# Shaping a nanobody against the Myb-like domain of ASR3

Our target was the Myb-like domain of the Arabidopsis thaliana trihelix transcription factor ASR3: RWTRQEILVLIQGKRVAENRVRRGRAAGMALGSGQMEPKWASVSSYCKRHGVNRGPVQCRKRWSNLA

Our starting binder was this nanobody: QVQLQESGGGLVQPGGSLRLSCAASGFTFSENLMYWVRQAPEKGLEWVSTIRERSNLAYYKDSVKGRFTVSRDNAKNTLYLQMNSLKPEDAAQYYCAKPKSEETPPGRFTDEYYYRGQGTQVTVSS

Folding the sequences together gives this model.
Amino acid sequence: RWTRQEILVLIQGKRVAENRVRRGRAAGMALGSGQMEPKWASVSSYCKRHGVNRGPVQCRKRWSNLA
Amino acid sequence: QVQLQESGGGLVQPGGSLRLSCAASGFTFSENLMYWVRQAPEKGLEWVSTIRERSNLAYYKDSVKGRFTVSRDNAKNTLYLQMNSLKPEDAAQYYCAKPKSEETPPGRFTDEYYYRGQGTQVTVSS
């Protein structure tokens, strides 16, 4: 079960990953609009760097319940 | 210098509604992710909601989802929290908060890492 602190880290990790995709799209490297979702491996890496030991599948699943 | 000023609190009955405002100045409001946090007696600061920069894309703690709506008016540098179906457990001092930098650790709602105002009191009579 995710704590409130873990959820806040997840939100920031998703934001950071989205910003990376947006920068890549501006440089002509991003996929089309149907591929705007961030890499969940990147979100998971952010979470782990901030003490939240959750894998990409766990991050995606929790995110689907947050929105 | 960064200033945040909360307003709109008051006394309401259970089931009632309040709309909080947060007036912001001293920074580019539209480029900043913002938080609502609250503090009840004998508790630390508790996350309520997050709103993304440039948009009304928002996320909520589970217990307020469906009852609270955060929004922003970037032209007026103002953040809002519409609170419906208020419960006694929602009674708290409410603060808007801005991270001091892009490197601010998420969820460490202290004055070392976040700007916030004096807060506005929400009281729900039971």
């Amino acid at each position: 079960r995710w704590t409130r602190q873990e959820i806040l880290v997840l939100i920031q990790g998703k934001r950071v990953a989205e910003n990376r995709v947006r920068r890549g799209r501006a440089a002509g490297m991003a996929l089309g609009s149907g591929q705007m979702e961030p890499k969940w491996a990147s979100v998971s890496s952010y979470c782990k760097r901030h003490g939240v030991n959750r894998g990409p599948v766990q991050c995606r699943k929790r995110w689907s319940n947050l929105a | 210098q960064v200033q945040l000023q909360e307003s709109g609190g008051g006394l309401v009955q259970p089931g009632g509604s309040l709309r909080l405002s947060c007036a912001a100045s001293g920074f580019t409001f539209s480029e900043n992710l913002m938080y609502w946090v609250r503090q009840a007696p004998e508790k630390g600061l508790e996350w309520v909601s997050t709103i993304r920069e440039r948009s009304n894309l928002a996320y909520y703690k589970d217990s307020v989802k469906g009852r609270f709506t955060v929004s922003r008016d970037n032209a007026k540098n103002t953040l809002y929290l519409q609170m419906n179906s208020l419960k006694p457990e929602d009674a708290a001092q409410y603060y808007c908060a801005k991270p001091k930098s892009e490197e601010t650790p998420p969820g460490r709602f202290t004055d070392e890492y976040y700007y916030r105002g004096q807060g506005t009191q929400v009281t729900v009579s039971s």

The site was mostly helical. The target offered a hydrophobic patch of Ile7, Leu8, Ile11, Trp63 and Leu66, along with positive charges including Arg4, Arg15, Arg22, Arg23 and Arg49. The nanobody met it with its three binding loops, CDR1, CDR2 and CDR3, and some framework residues.

Every structure here was predicted, and every change in binding was computed from those structures rather than measured. Each round started from the best design so far, the parent. Numbering runs sequentially along each chain and follows no antibody scheme.

## 1. Phe109→Tyr

We began in CDR3, where Phe109 rested against target Leu8. Swapping it for tyrosine sharply reduced predicted binding, and the nanobody could no longer be placed reliably. The added hydroxyl may have been costly to bury against a leucine.

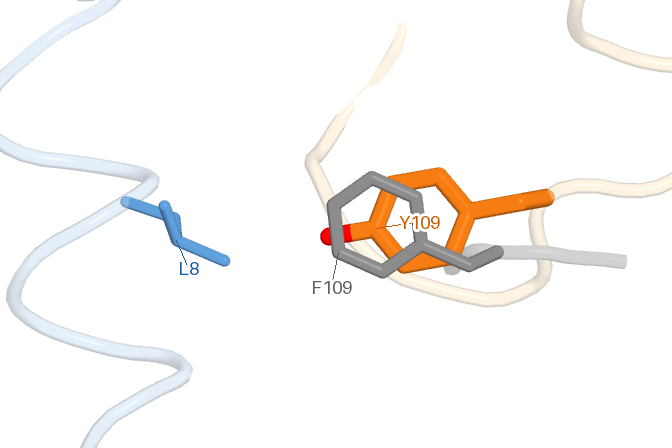
Phe109→Tyr beside target Leu8, with the old side chain in gray, the new one in orange and the target's residues in blue. Dashes in these pictures mark polar contacts in a single prediction; the text follows the consensus of the predictions, so the two can differ.

## 2. Glu53→Trp and Gly107→Tyr

Glu53 in CDR2 lay against target Arg15 and formed a salt bridge with it, while Gly107 in CDR3 grazed target Gln5 and Leu8. Together, the swaps greatly reduced predicted binding. No dependable pose emerged, and the lost charge pair, the added bulk or both could have been responsible.

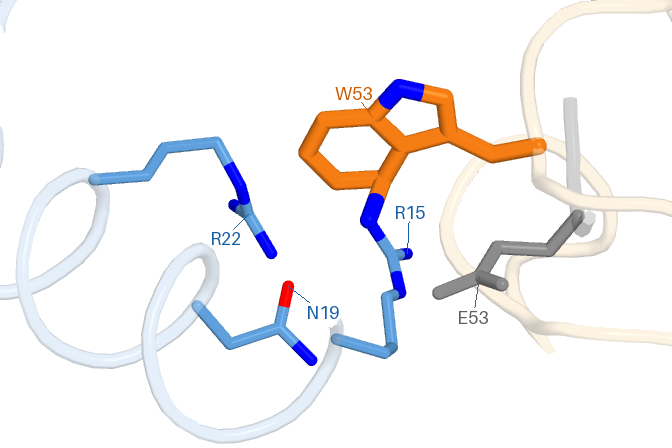
Glu53→Trp with target Arg15, Asn19 and Arg22.

## 3. Leu33→Ile

In CDR1, Leu33 leaned on target Arg15. With isoleucine there, predicted binding was essentially unchanged, and the parent stayed. Ile33 kept the contact, and binder Trp47 picked up target Arg4. The two similar side chains apparently did the same job.

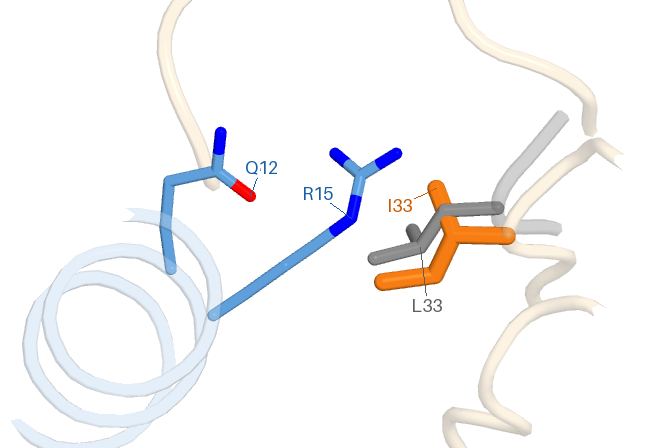
Leu33→Ile with target Gln12 and Arg15.

## 4. Leu57→Phe

Leu57 in CDR2 had no consistent partner on the target. Predicted binding was reduced when it became phenylalanine. The modelled complex was too uncertain to show why, though the ring may have lacked room in this arrangement.

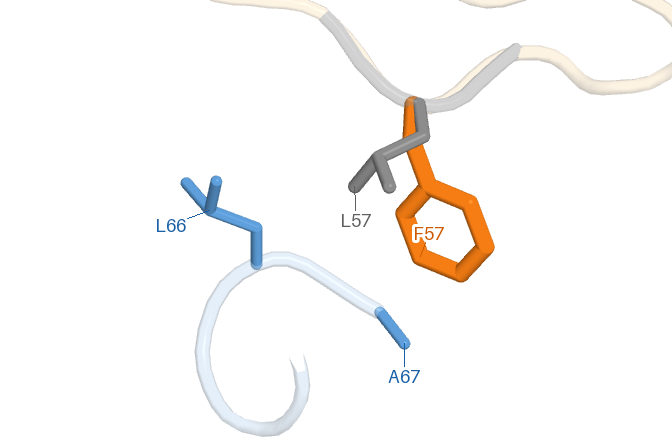
Leu57→Phe near target Leu66 and Ala67, with the old binder laid onto the new pose.

## 5. Gly107→Val

This round changed only Gly107, which skimmed target Gln5 and Leu8. Valine reduced predicted binding and left the pose uncertain. Glycine fits tight spaces and allows unusual backbone turns, and the loop may have needed either property.

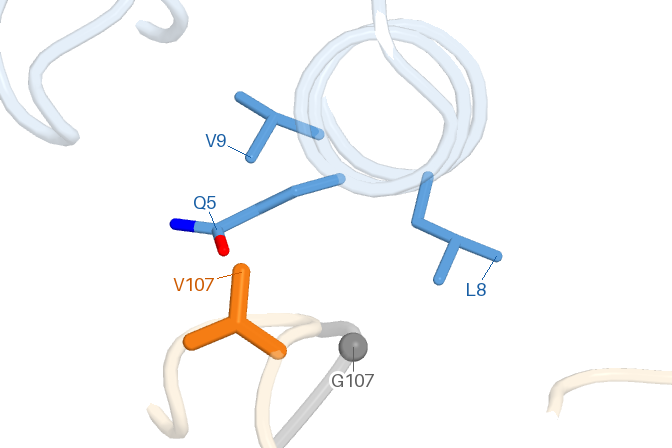
Gly107→Val with target Gln5, Leu8 and Val9.

## 6. Tyr35→Trp and Arg52→Tyr

Tyr35 in CDR1 brushed target Leu8. Arg52 in CDR2 formed a salt bridge with target Glu18, but also lay against target Arg15 and near target Arg22, both positive like itself. Predicted binding was reduced for the pair. Without a trustworthy structure, the loss could not be assigned to either swap.

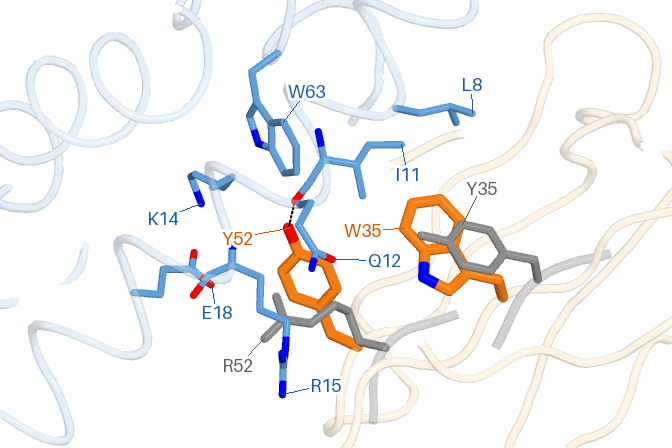
Tyr35→Trp and Arg52→Tyr among target residues including Leu8, Arg15, Glu18 and Trp63.

## 7. Arg52→Ile

Here Arg52 changed alone, giving up both its bridge to target Glu18 and its charge beside the target's arginines. Predicted binding improved, and this design became the parent.

The nanobody shifted, setting Ile52 against target Ile11 and Trp63. Binder Leu33 gained target Ile11 and Gln12, and binder Tyr35 hydrogen-bonded to that glutamine, while binder Trp47 and Tyr59 lost some hydrophobic contacts. Relief from repulsion and the new packing probably outweighed the lost bridge.

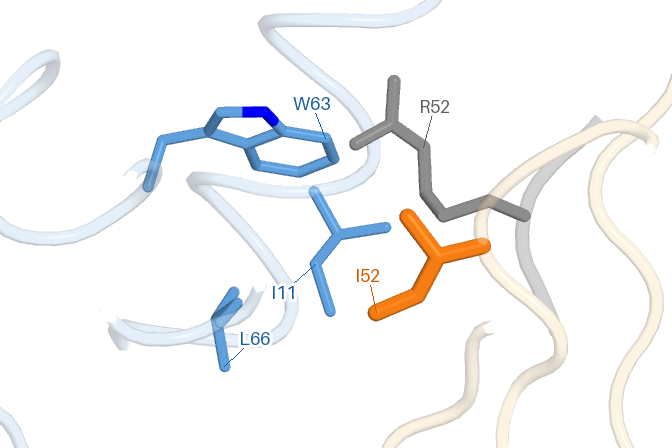
Arg52→Ile near target Ile11, Trp63 and Leu66, with the old binder laid onto the new pose.

## 8. Glu31→Asp and Gly107→Asn

In this parent, Glu31 of CDR1 formed a salt bridge with target Arg22, and Gly107 still lightly touched target Gln5 and Leu8. The double swap reduced predicted binding severely, leaving no credible pose. Round 5 made the loss of glycine a suspect, but the shorter acid could also have contributed.

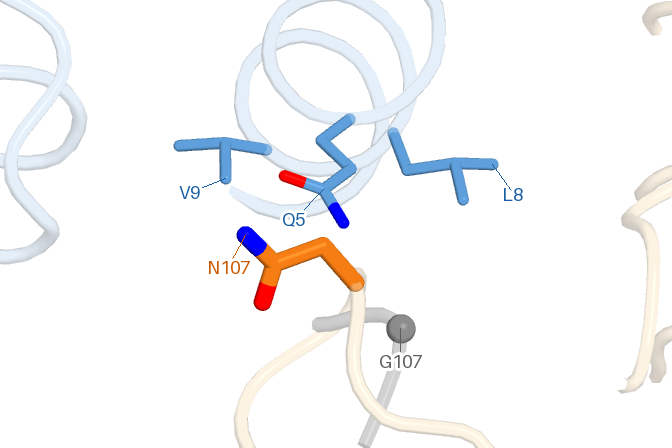
Gly107→Asn with target Gln5, Leu8 and Val9.

## 9. Leu57→Phe

With Ile52 in place, Leu57 touched target Ala67. This time phenylalanine left predicted binding about level, and it was not kept. The ring reached target Ile11, Trp63 and Leu66, but binder Leu33 and Ile52 both lost target Ile11. Gains and losses across the interface may have cancelled.

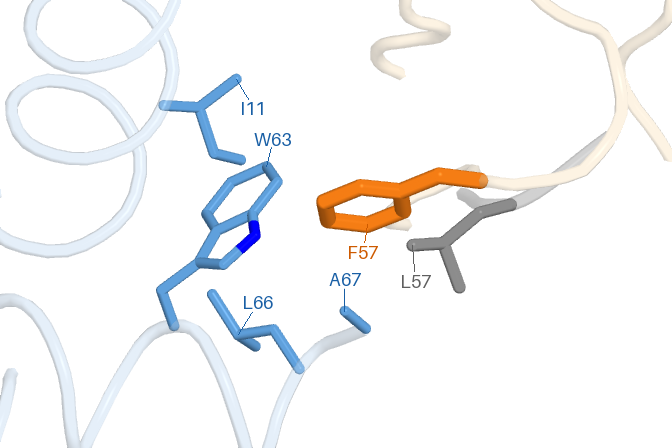
Leu57→Phe with target Ile11, Trp63, Leu66 and Ala67.

## 10. Leu33→Ile and Leu57→Phe

Two familiar swaps came together. Leu33 had been contacting target Ile11, Gln12 and Arg15, and Leu57 target Ala67. Predicted binding improved slightly, so both entered the parent.

Phe57 again covered target Ile11, Trp63 and Leu66, while Ile33 held only target Arg15. Binder Ile52 left the hydrophobic patch, and binder Tyr35 lost its hydrogen bond. Ile33 may have helped accommodate the ring, although the contacts did not clearly explain the small gain.

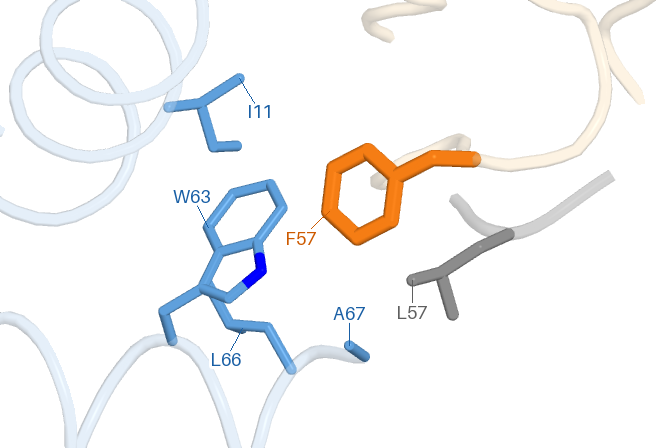
Leu57→Phe beside target Ile11, Trp63, Leu66 and Ala67.

## 11. Arg54→Gly

Arg54 in CDR2 held a positive charge near target Arg22. Glycine made no real difference to predicted binding, so arginine stayed. Gly54 had no lasting target contact, and the repulsion it removed had perhaps been weak.

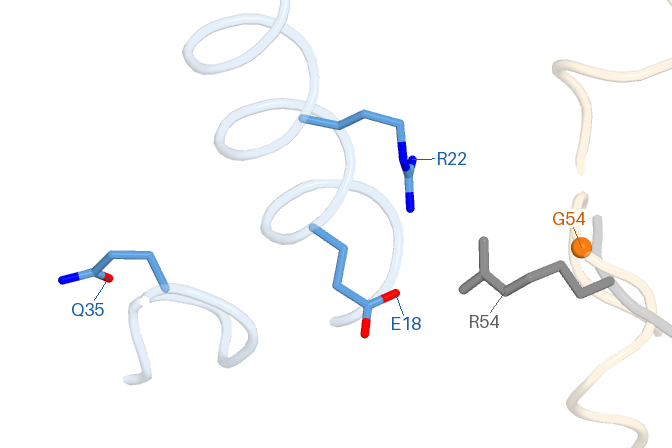
Arg54→Gly with target Glu18, Arg22 and Gln35.

## 12. Phe29→Ile

Phe29 in CDR1 made no regular contact with the target. Predicted binding held steady with isoleucine, and the parent was retained. Ile29 found no partner either, and binder Pro106 lost target Gln12 and His50 at little apparent cost.

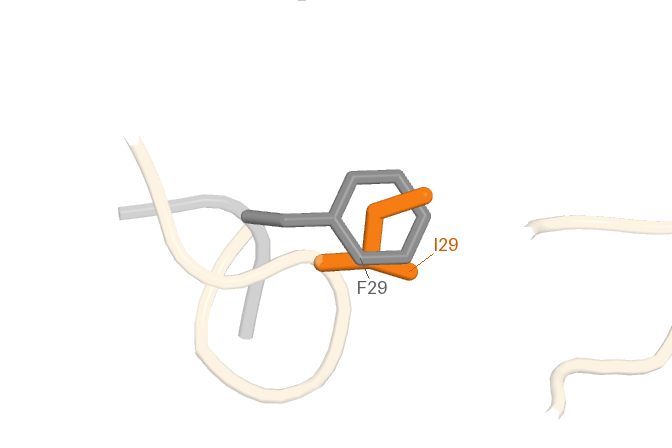
Phe29→Ile, with no target residue close enough to draw.

## 13. Glu102→Asp

Glu102 in CDR3 touched target Val16, formed a salt bridge with target Arg23 and made a backbone hydrogen bond to target Tyr46. Shortening it by one carbon greatly reduced predicted binding.

Asp102 instead made a backbone hydrogen bond to target Gln12. The pose moved, and binder Phe57 came off the hydrophobic patch. A new bridge from binder Asp62 to target Arg1 did not compensate. Charge alone seemed insufficient without glutamate's reach.

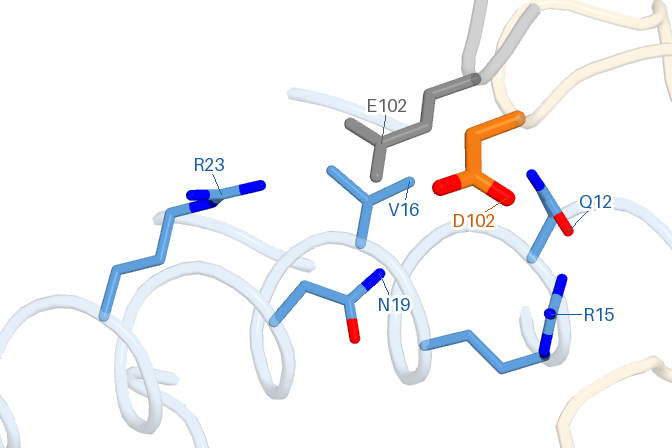
Glu102→Asp with target Gln12, Arg15, Val16, Asn19 and Arg23.

## 14. Glu53→Asp

The same shortening came to Glu53, which lay against target Arg15 in a salt bridge and hydrogen-bonded to target Asn19. Predicted binding was about the same, and glutamate remained. Asp53 lost the hydrogen bond but kept both interactions with the arginine, probably the more important partner. Binder Glu31 also gained a bridge to target Arg22.

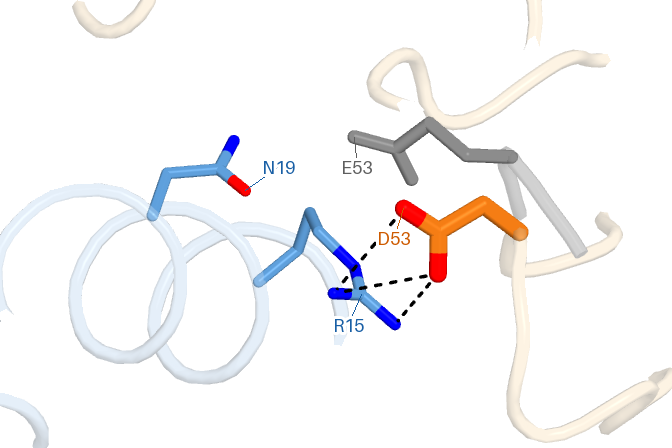
Glu53→Asp with target Arg15 and Asn19.

## 15. Glu53→Tyr and Phe57→Tyr

Tyrosines replaced both Glu53, the partner of target Arg15 and Asn19, and Phe57, which sat on target Ile11, Trp63 and Leu66. The result was reduced predicted binding.

Tyr53 packed widely and hydrogen-bonded to target Lys14 and Glu18, while Tyr57 moved to target Gln35. These contacts apparently could not replace a salt bridge and a well-seated hydrophobic ring, though the two swaps were not separated.

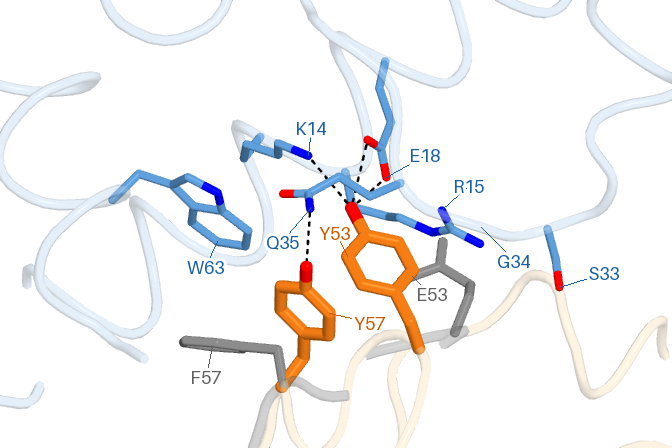
Glu53→Tyr and Phe57→Tyr near target Lys14, Arg15, Glu18, Gln35 and Trp63, with the old binder laid onto the new pose.

## 16. Ile33→Lys

Ile33 rested on target Arg15. With lysine in its place, predicted binding was drastically reduced, and no convincing complex formed. Since leucine and isoleucine both fitted here, a positive charge beside the arginine was the likely problem.

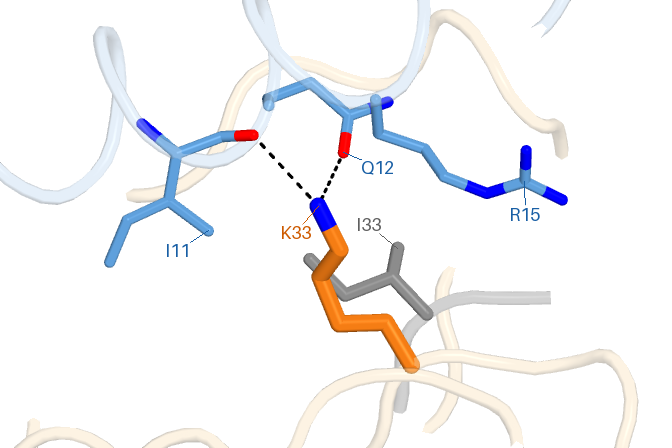
Ile33→Lys with target Ile11, Gln12 and Arg15.

## 17. Arg54→Lys and Glu103→Asp

Both swaps preserved charge. Arg54 sat near target Arg22, and Glu103 in CDR3 formed a salt bridge with target Arg49. Predicted binding was reduced. Lys54 had no stable contact, while Asp103 lost the bridge and only grazed target His50. Because position 54 had tolerated glycine, the shorter acid was the likelier cause, though it was never tested alone.

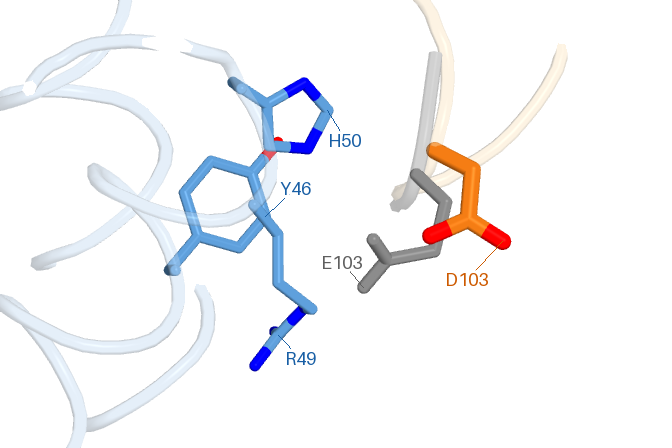
Glu103→Asp with target Tyr46, Arg49 and His50.

## 18. Pro99→Tyr

Pro99 in CDR3 just reached target Gln12. Putting tyrosine there reduced predicted binding. The ring packed against that glutamine, but binder Glu103 lost its bridge to target Arg49, and binder Phe57 lost target Trp63. Proline's rigidity may have helped position the loop.

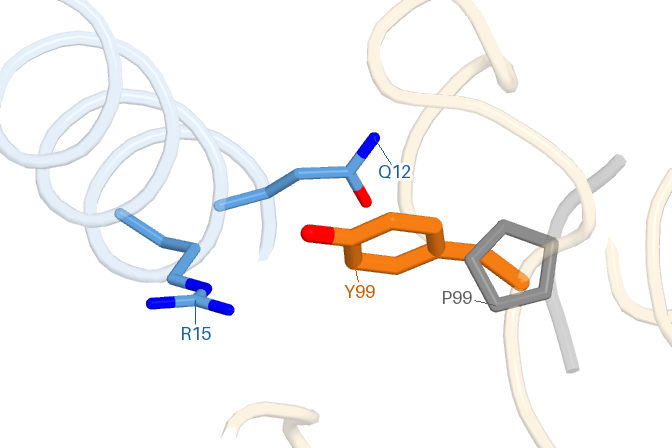
Pro99→Tyr with target Gln12 and Arg15.

## 19. Thr104→Ser

Thr104 in CDR3 made glancing contact with target Tyr46 and His50. Serine improved predicted binding and was carried forward. It touched the same residues just as lightly, so the contacts did not explain the gain.

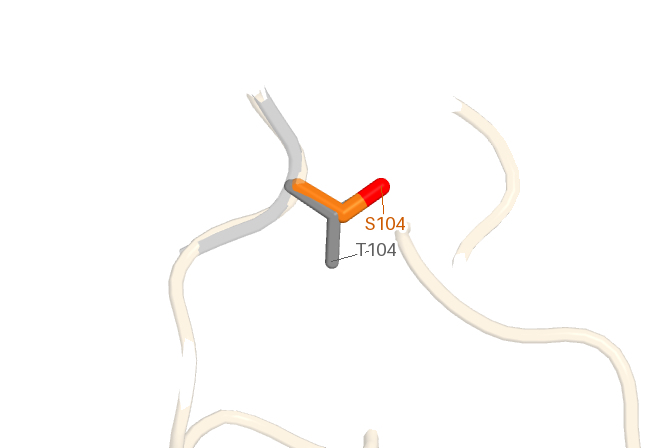
Thr104→Ser, with no target residue close enough to draw.

## The resulting design and what this target wants

The best design carried Leu33→Ile, Arg52→Ile, Leu57→Phe and Thr104→Ser: QVQLQESGGGLVQPGGSLRLSCAASGFTFSENIMYWVRQAPEKGLEWVSTIIERSNFAYYKDSVKGRFTVSRDNAKNTLYLQMNSLKPEDAAQYYCAKPKSEESPPGRFTDEYYYRGQGTQVTVSS

Its predicted binding was greatly improved over the start, with moderate confidence in the modelled interface.

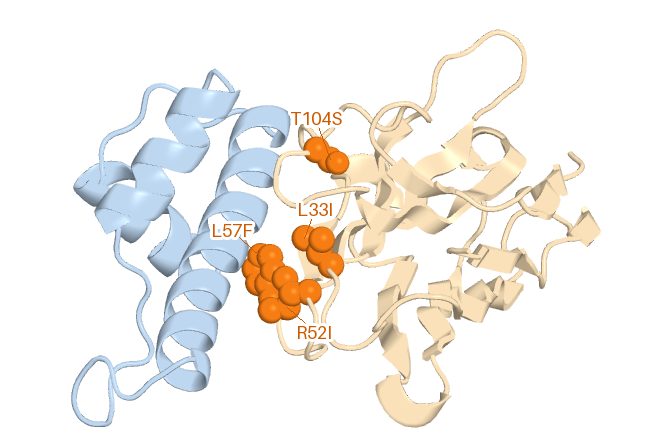
The whole final complex, with the target in pale blue, the binder in pale orange and the side chains that differ from the start as orange spheres.

So what did the predictions favor? First, they favored acids that reached the target's arginines. Binder Glu53 paired with target Arg15, binder Glu102 with target Arg23, and binder Glu103 with target Arg49. Aspartate sufficed at 53, but glutamate's length appeared important at 102 and possibly at 103.

Second, they favored hydrophobic packing. Binder Ile33 and Ile52 ended against target Arg15, while binder Trp47, Tyr59 and Pro106, never swapped, gathered around target Leu8. Binder Phe57 covered target Ile11, Trp63 and Leu66, although it was part of a gain only alongside both isoleucines.

Third, in CDR3 they favored proline at 99, serine at 104, glycine at 107 and phenylalanine at 109. They argued against bulk at binder positions 99 and 107, a hydroxyl on the ring at 109, and positive charge at 33 or 52, next to the target's Arg15.